Engineer: The target is a bacterial Ada DNA repair metal-binding domain-containing protein: MWQHIDIEQSDLRQKLKRGEIRFAGNRQLKIYGTLTCHSGKRMMKTNRVFFTDESEALMQGYRPCGHCMKTAYKKWKNAII

The starting antibody Fv, numbered sequentially along each chain: VH: EVQLVQSGAEVKKPGASVKVSCKASGYDDDFSWSHWVRQAPGQGLEWMGRILTILGVVNYAQKFQGRVTMTRDTSISTAYMELSRLRSDDTAVYYCARDDAEYWGQGTLVTVSS VL: QSVLTQPPSVSEAPRQRVTISCSGSSSSFEDSFVHWYQQLPGKAPKLLIYYNKYRPAGVSDRFSGSKSGTSASLAISGLQSEDEADYYCAAADSDNNEEVFGGGTKLTVL

Here is the predicted structure of the unmutated complex.
């Protein structure tokens, strides 16, 4: 997990290019979603975190976004994940 | 101190295009969405679309699909909105906004008249 | 496209409390976050409340937000003449990949 405020812009671009970051989250709301999520998950840099995968986000106590990750959200809501 | 500074007011004829710029200063977050919102005289706010600066991914409001293009130049921290085939009802103040709309530009008046 | 419904106007006396409602018509509204903006006459909008209830730095605690099911509310306590403005709610329309503003509410302090 990386906090956005701790990553230099050039390093962030490289991590995205290499596929080392595949998800973003809001540490205030404890919600994660896809990198291109655009509903209910708008984030300021001070609250933005990045994850390699869903397992990492779930282990850090984040839930899937109900808009960009509907299938995962339903599983989480029904206590399947 | 973060500021969004937009290009100046424009007067256009019907059928023309307009391109509005929005330059961010004191700010380097490319993972932020840049939004464009317009307001016709005496009317409410109307969302036009957004661009994710770092990836260049766009989402346009259906009303503007086919007439609007949003781009950016990350080397100068500037976002752009271009609206084509202008009509008189496109007369409005056009705003840019970033970081879940915590920061707004000053607005750009575009007047479309024959 | 989803519609966010706000009353066109509200008024209340100085030092009193007013609420401005925002209701969504789409089923996705229950899981959406609502943001609130203040627009003073002749000015750009200013963020007052984000993610239903949080205030940006510099926004007075006289402003508060809440959301329950299909409705969100902005509350303004201790009304001052400087609070006279237009107020807009906004939320995502995830079915159409859009953001939507409410029609706006004009607040008058009498």
């Amino acid at each position: 997990m990386w906090q956005h405020i701790d990553i230099e812009q050039s390093d962030l671009r490289q991590k995205l290019k290499r596929g080392e970051i595949r998800f973003a989250g809001n540490r205030q709301l404890k919600i994660y979603g896809t990198l291109t999520c655009h509903s209910g998950k708008r984030m300021m840099k001070t609250n933005r975190v990045f994850f390699t995968d869903e397992s990492e986000a779930l282990m850090q106590g984040y839930r899937p976004c109900g808009h960009c990750m509907k299938t995962a959200y339903k599983k989480w809501k029904n206590a399947i994940i | 101190e973060v500021q969004l500074v937009q290009s100046g007011a424009e007067v256009k004829k019907p059928g023309a295009s307009v391109k509005v710029s929005c330059k961010a200063s004191g700010y380097d977050d490319d993972f932020s969405w840049s939004h464009w919102v317009r307001q016709a005289p005496g009317q409410g706010l109307e969302w036009m679309g957004r661009i994710l600066t770092i990836l260049g991914v766009v989402n346009y409001a259906q009303k503007f699909q086919g007439r609007v293009t949003m781009t950016r130049d990350t080397s100068i921290s500037t976002a752009y909105m271009e609206l084509s085939r202008l009509r008189s009802d496109d007369t409005a103040v056009y705003y840019c906004a970033r970081d879940d709309a915590e920061y707004w530009g000053q607005g750009t008046l575009v007047t479309v008249s024959s | 496209q989803s519609v966010l419904t706000q009353p066109p106007s509200v008024s209340e006396a100085p030092r009193q409390r007013v609420t401005i409602s925002c209701s969504g018509s789409s089923s996705s509204f229950e899981d959406s976050f609502v943001h609130w903006y203040q627009q003073l006459p002749g000015k750009a909008p200013k963020l007052l409340i984000y993610y239903n209830k949080y205030r940006p730095a510099g926004v007075s605690d006289r402003f508060s937000g809440s959301k329950s099911g299909t409705s969100a509310s902005l509350a303004i306590s201790g009304l001052q003449s400087e609070d006279e403005a237009d107020y807009y709610c906004a939320a995502a329309d995830s079915d159409n990949n859009e953001e939507v503003f409410g029609g706006g509410t004009k607040l008058t302090v009498l």

Analyst: All structures and binding outcomes here are computed predictions, not measurements.

Engineer: Would VH D29S and S32R with VL A92S be a step backward?

Analyst: Yes, predicted binding worsens. In CDR-H1, VH Asp29 gives up a salt bridge with the target's Arg48, and Arg32 brings positive charge near that same arginine. Both could hurt, but the mutant has no reliable pose to check. VL Ala92, against target Ser39, changes too, so blame is unresolved.

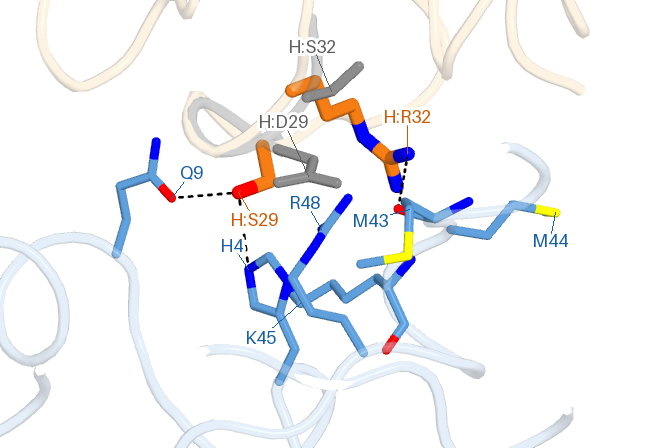
VH D29S and S32R near target Lys45 and Arg48, with old side chains gray, new ones orange and target residues blue. The close-ups each come from a single predicted structure, whose polar contacts are dashed; only those that persist from model to model count as bonds in the text.

Engineer: Would VH D30E alone bind any differently from the incumbent?

Analyst: Essentially no differently, as modelled. The longer CDR-H1 side chain loses a hydrogen bond to target Gln9 but keeps the salt bridge with Arg13. Either acid seems to serve, and the starting design stays.

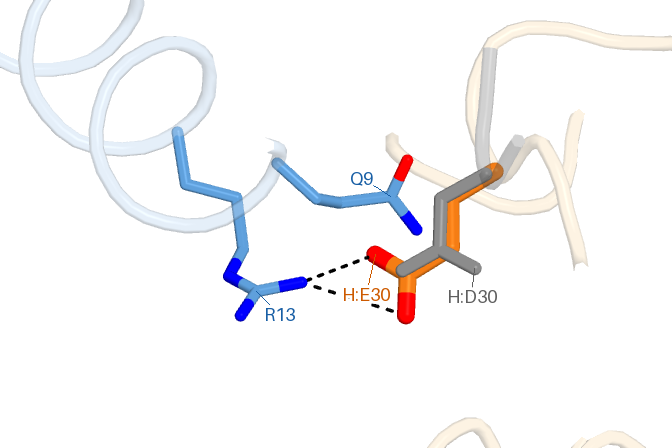
VH D30E with target Gln9 and Arg13.

Engineer: Is VH D100G, in CDR-H3, a gain or a loss?

Analyst: A predicted loss. The aspartate lies against the target's Arg42, whereas glycine offers only a backbone hydrogen bond to Lys41. That apparently cannot replace an acidic side chain in such basic surroundings.

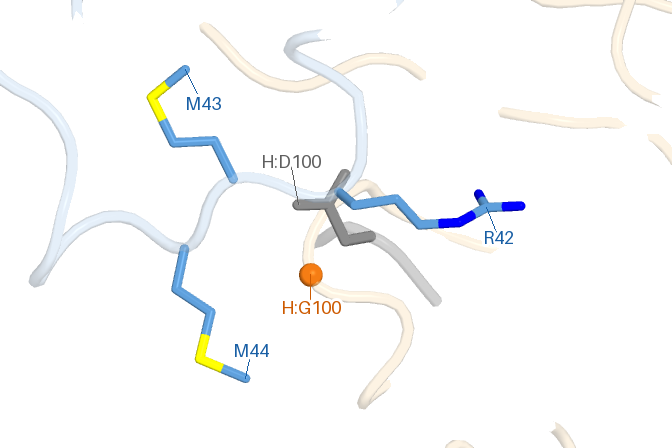
VH D100G with target Arg42, Met43 and Met44.

Engineer: Would VH D28N and D30E with VL D31E bind better or worse?

Analyst: Better, by prediction, and this becomes the incumbent. In CDR-L1, VL Glu31 trades a backbone hydrogen bond to target His67 for a hydrogen bond to Tyr73 and a salt bridge with Lys77. VH Asn28 loses the salt bridge to target Lys45, while VH Glu30 holds Arg13. The extra reach in VL is a plausible cause, though it is not isolated.

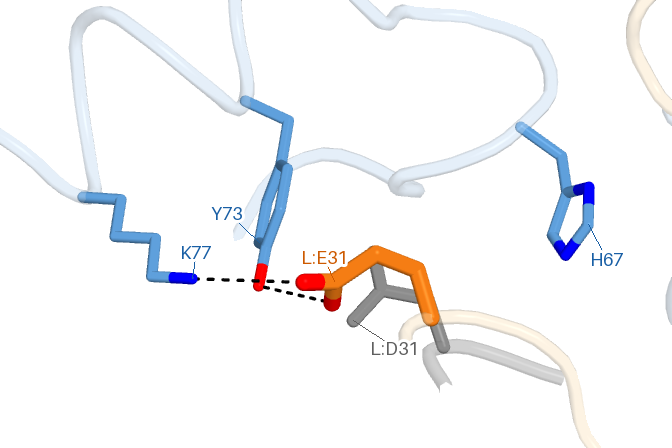
VL D31E with target His67, Tyr73 and Lys77.

Engineer: Would VL Y51D tighten or loosen the grip?

Analyst: Likely neither, the prediction says, so it is not kept. This CDR-L2 position loses packing against target Gly40 and Lys41, yet still touches Leu29 and hydrogen-bonds to the Lys41 backbone. The ring seems dispensable when those remain.

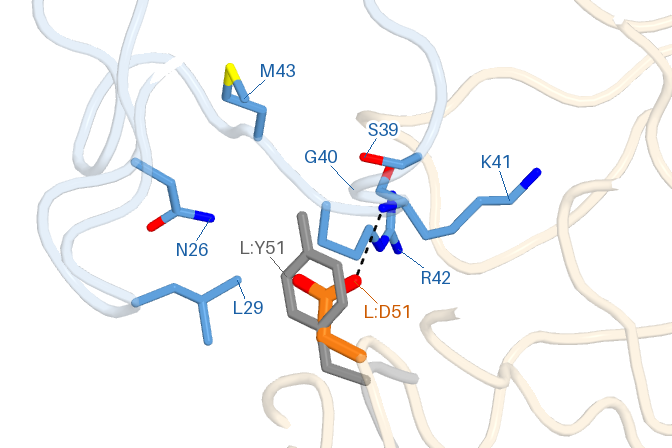
VL Y51D with target Leu29, Gly40 and Lys41.

Engineer: Following VH Y27D with VL Y54R and P56Y, how does the binder compare?

Analyst: It is expected to bind comparably, so the incumbent stands. Around CDR-L2, VL Arg54 gains a hydrogen bond to target Gln28, and VL Tyr56 reaches Met44. In CDR-H1, VH Asp27 mostly loses the tyrosine's contact with target Lys45. These may cancel out.

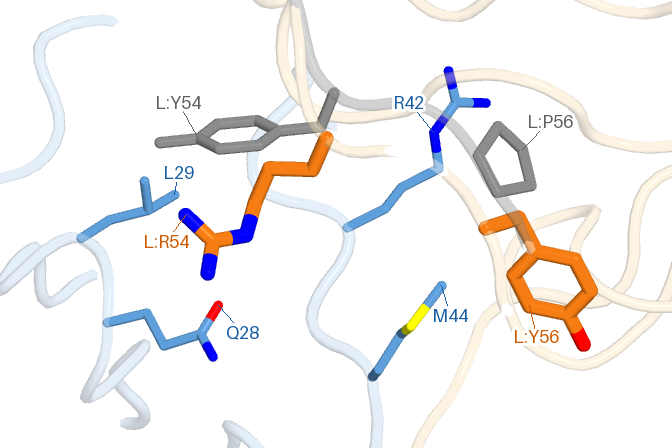
VL Y54R and P56Y with target Gln28, Leu29, Arg42 and Met44.

Engineer: Would VH Y27P with VL Y50W be a step backward?

Analyst: Yes, a large one in the prediction, with no dependable pose. VH Tyr27 rests against target Lys45 in the incumbent, and framework VL Tyr50 against Arg42. Proline may distort CDR-H1, or tryptophan may crowd the arginine.

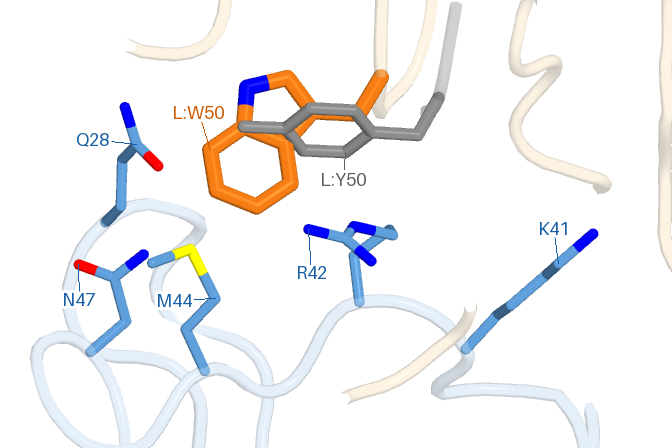
VL Y50W with target Lys41, Arg42 and Met44.

Engineer: Would VH F31I with VL F33L change the binding?

Analyst: Yes, it is modelled as far weaker, and the pose becomes uncertain. VH Phe31 in CDR-H1 sits among the target's Leu16, Leu35, Arg48 and Phe50, while VL Phe33 in CDR-L1 covers Leu29 and Ile31. Both replacements are hydrophobic, which suggests that ring size or shape matters in at least one spot.

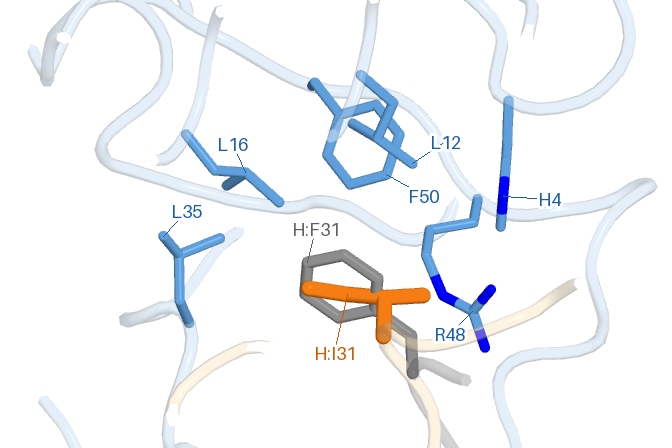
VH F31I with target Leu16, Leu35, Arg48 and Phe50.

Engineer: Is VH D99G with VL S94A a gain or a loss?

Analyst: A computed gain, and the pair carries forward. In CDR-H3, VH Gly99 gives up a salt bridge with target Lys41 and a backbone bond with Arg42. In CDR-L3, VL Ala94 loses a hydrogen bond to target Lys70 but stays against His67. Those losses don't explain the gain. Perhaps glycine lets the loop resettle, since VH Asp100 now meets target Met43.

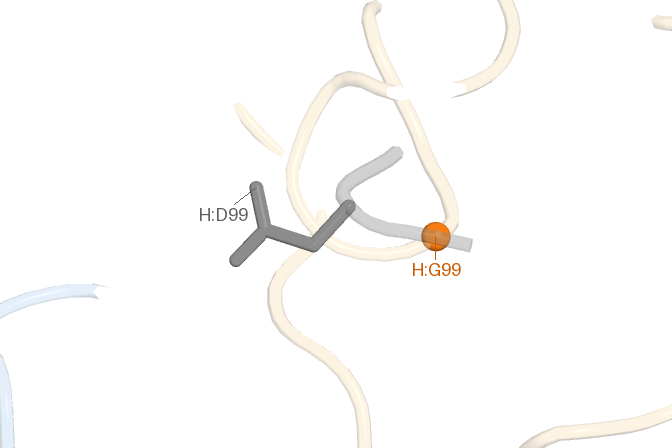
VH D99G, with the old binder laid onto the new pose and no target residue close enough to draw.

Engineer: Would VH D100G with VL N97D bind better or worse?

Analyst: Worse, as predicted. VH Asp100 by now has a salt bridge with target Arg48 as well as the Met43 contact, and glycine loses both. In CDR-L3, VL Asp97 keeps the hydrogen bond to target His38, so suspicion falls on the glycine.

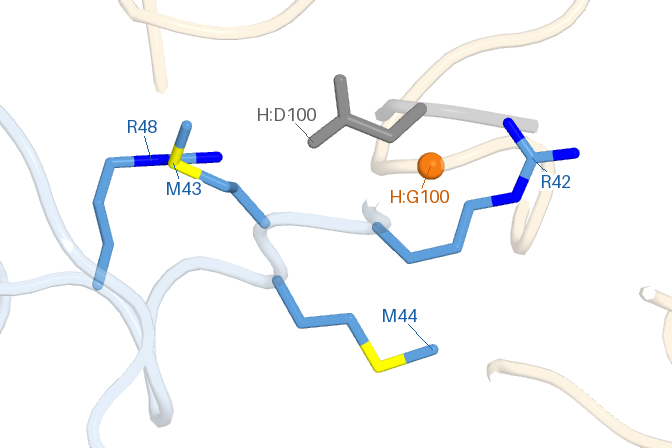
VH D100G with target Met43 and Arg48.

Engineer: Would VH E30D with W33P tighten or loosen the grip?

Analyst: Loosen it greatly, in the prediction. VH Asp30 still pairs with target Arg13. Further along CDR-H1, Trp33 lies against the target's Thr36 and His38 and hydrogen-bonds to the Cys37 backbone, whereas proline only meets Lys41. Since position 30 has accepted either acid, proline is the likelier cause, possibly by constraining the backbone.

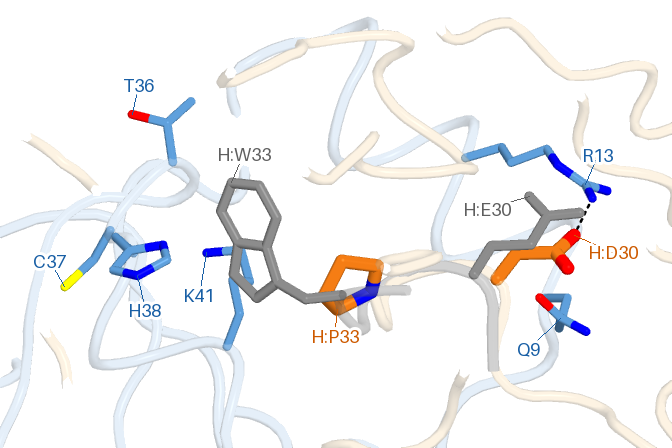
VH E30D and W33P with target Arg13, Thr36, Cys37, His38 and Lys41.

Engineer: Following VH D100G alone, how does this incumbent fare?

Analyst: It is predicted to bind worse. Glycine only grazes the target's Arg42 and Met43, and the Arg48 salt bridge disappears. This mutation is therefore enough to cause a decline without VL N97D.

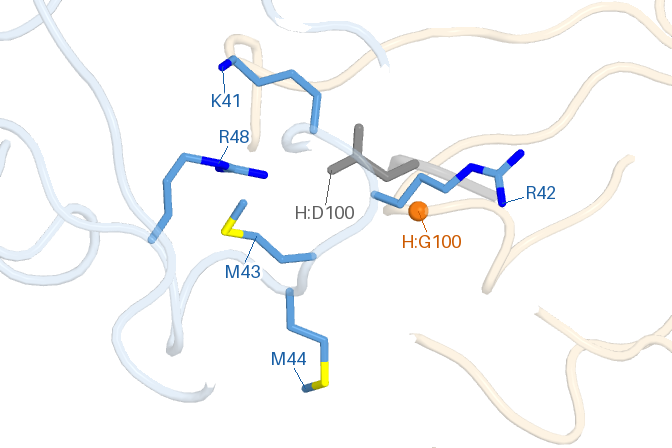
VH D100G with target Arg42, Met43 and Arg48.

Engineer: Would VL F33P with Y51P be a step backward?

Analyst: Yes, predicted binding falls sharply. VL Pro33 abandons the target's Leu29 and Ile31. VL Pro51 loses the hydrogen bonds to target Asn26 and to the backbone from Gly40 through Met43. Prolines probably remove useful side chains and strain both loops.

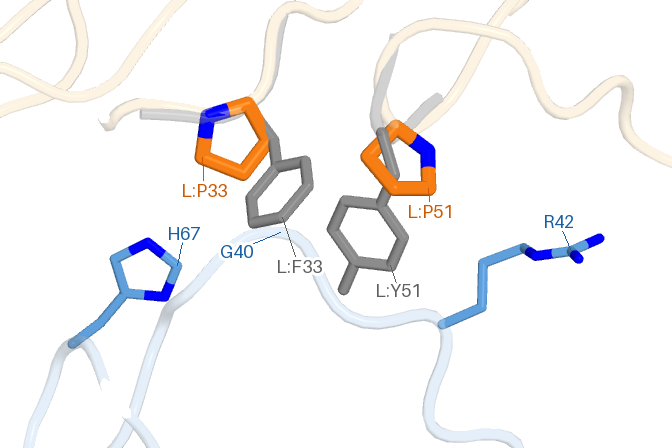
VL F33P and Y51P near target Gly40, Arg42 and His67, with the old binder laid onto the new pose.

Engineer: Would VH F31Y and L52G with VL Y51Q bind any differently?

Analyst: Yes, far more weakly by prediction, with no trustworthy pose. The new hydroxyl at VH 31 may suit the patch around target Leu35 and Phe50 poorly. VH Leu52 only brushes the target, but glycine could slacken CDR-H2. VL Gln51 also puts the tyrosine's hydrogen bonds at risk. Their effects cannot be separated.

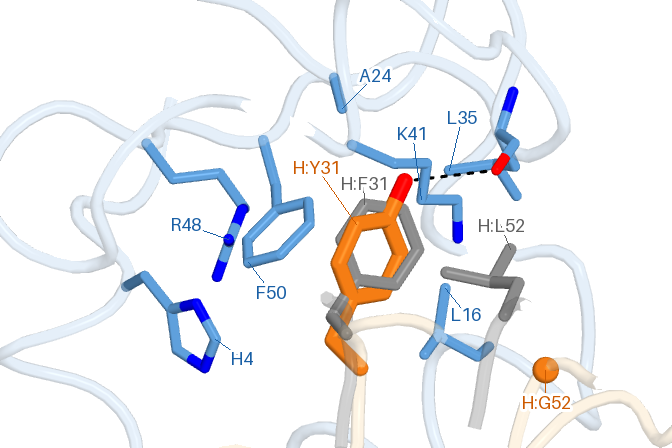
VH F31Y and L52G with target Ala24, Leu35, Arg48 and Phe50.

Engineer: Is VH T53I with E102Q a gain or a loss?

Analyst: A modelled gain, giving a new incumbent. In CDR-H3, VH Gln102 keeps contact with target Met44, adds Met43 and hydrogen-bonds to its backbone. An amide can donate a hydrogen bond where a carboxylate cannot, which may help. VH position 53 in CDR-H2 has no lasting target contact either way, but could act indirectly.

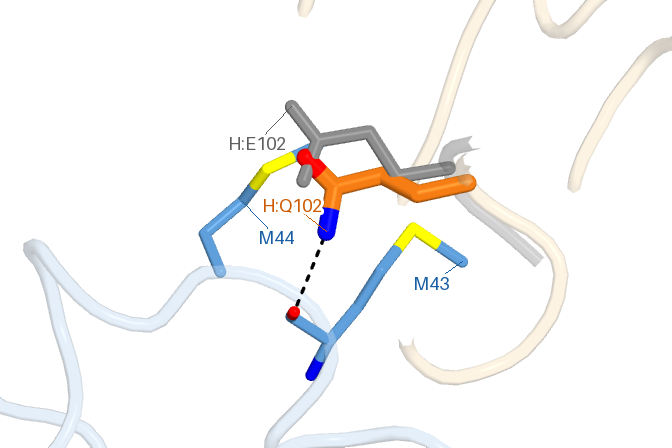
VH E102Q with target Met43 and Met44.

Engineer: Would VL A92V bind better or worse?

Analyst: About the same, as computed, so alanine stays. Valine in CDR-L3 fits more closely against the target's His38, Ser39 and His67. Extra nonpolar contact seems to buy little on this polar surface.

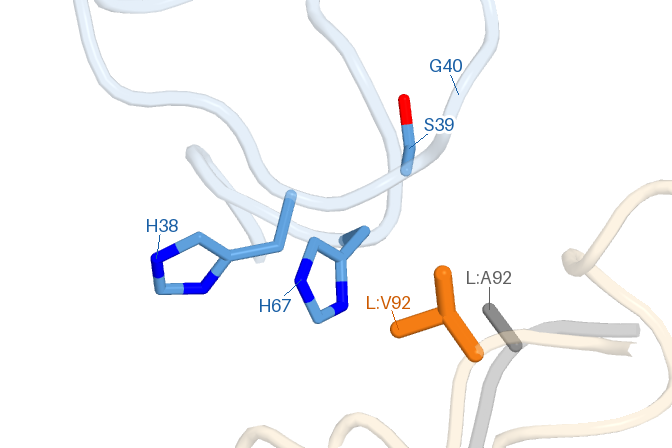
VL A92V with target His38, Ser39 and His67.

Engineer: Would VH W33D tighten or loosen the grip?

Analyst: It is predicted to tighten it, and is kept. The tryptophan's contacts with target Thr36, Cys37 and His38 give way to a salt bridge with Lys41. VH Arg50 now lies near that lysine, so the acid may also ease their repulsion. The earlier proline result thus seems to reflect more than a missing ring.

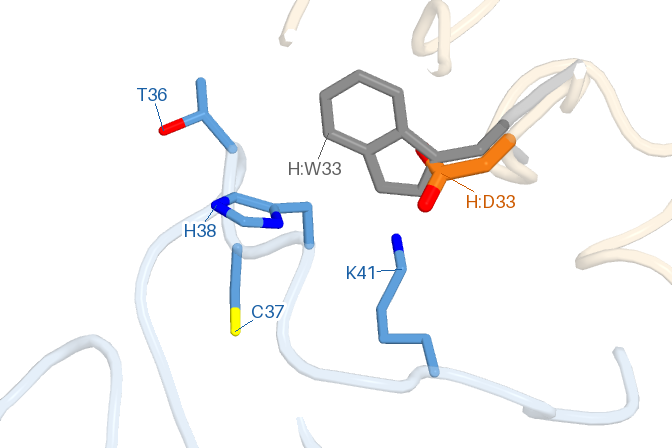
VH W33D with target Thr36, Cys37, His38 and Lys41.

Engineer: Following VH F31S and R50S with VL H35L, how does the binder compare?

Analyst: It binds far worse in the prediction. VH Ser31 leaves the patch formed by target Ala24, Leu35, Arg48 and Phe50. VH Ser50 loses a hydrogen bond to the target's Thr36 backbone, and VL Leu35 loses one to Gly40's. The salt bridges of VH Asp29 and Asp33 also vanish, suggesting a shifted interface that no single mutation can be blamed for.

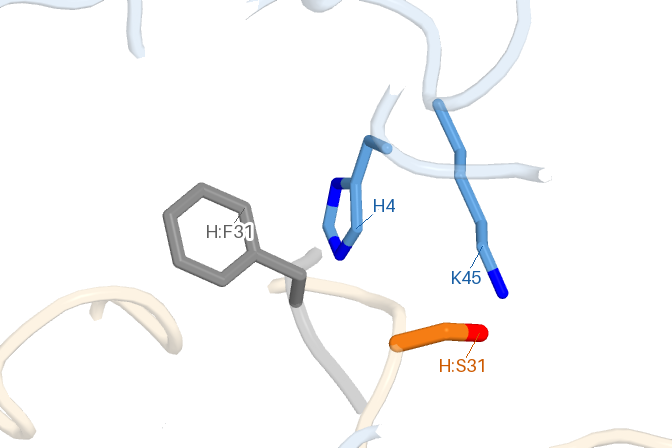
VH F31S near target His4 and Lys45, with the old binder laid onto the new pose.

Engineer: Which design is best overall?

Analyst: The one carrying VH D28N, D30E, W33D, T53I, D99G and E102Q with VL D31E and S94A. Its predicted binding is far better than the start's, and its modelled interface is confident: VH: EVQLVQSGAEVKKPGASVKVSCKASGYNDEFSDSHWVRQAPGQGLEWMGRILIILGVVNYAQKFQGRVTMTRDTSISTAYMELSRLRSDDTAVYYCARGDAQYWGQGTLVTVSS VL: QSVLTQPPSVSEAPRQRVTISCSGSSSSFEESFVHWYQQLPGKAPKLLIYYNKYRPAGVSDRFSGSKSGTSASLAISGLQSEDEADYYCAAADADNNEEVFGGGTKLTVL

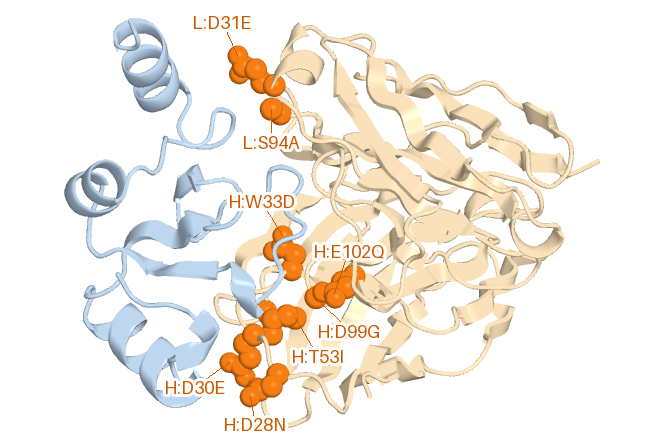
The final complex, with the target pale blue, the binder pale orange and side chains differing from the start as orange spheres.

Engineer: What does this target want from a binder?

Analyst: The predictions favor well-placed acids facing its basic residues: VH Asp29 and Asp100 at target Arg48, VH Glu30 at Arg13, VH Asp33 at Lys41, and VL Glu31 at Lys77. Single mutations support VH Asp33 and Asp100 most directly. Not every acid is needed, since improved designs drop those at VH 28, 99 and 102.

They also favor keeping VH Phe31 against target Leu35 and Phe50, and VL Phe33 against Leu29 and Ile31, although neither is tested alone. VL 51 appears to suit a side chain that can hydrogen-bond to the target's backbone near Lys41. They argue against glycine at VH 100 and, on evidence from combined mutations only, against replacing those phenylalanines or putting proline into the contacting loops.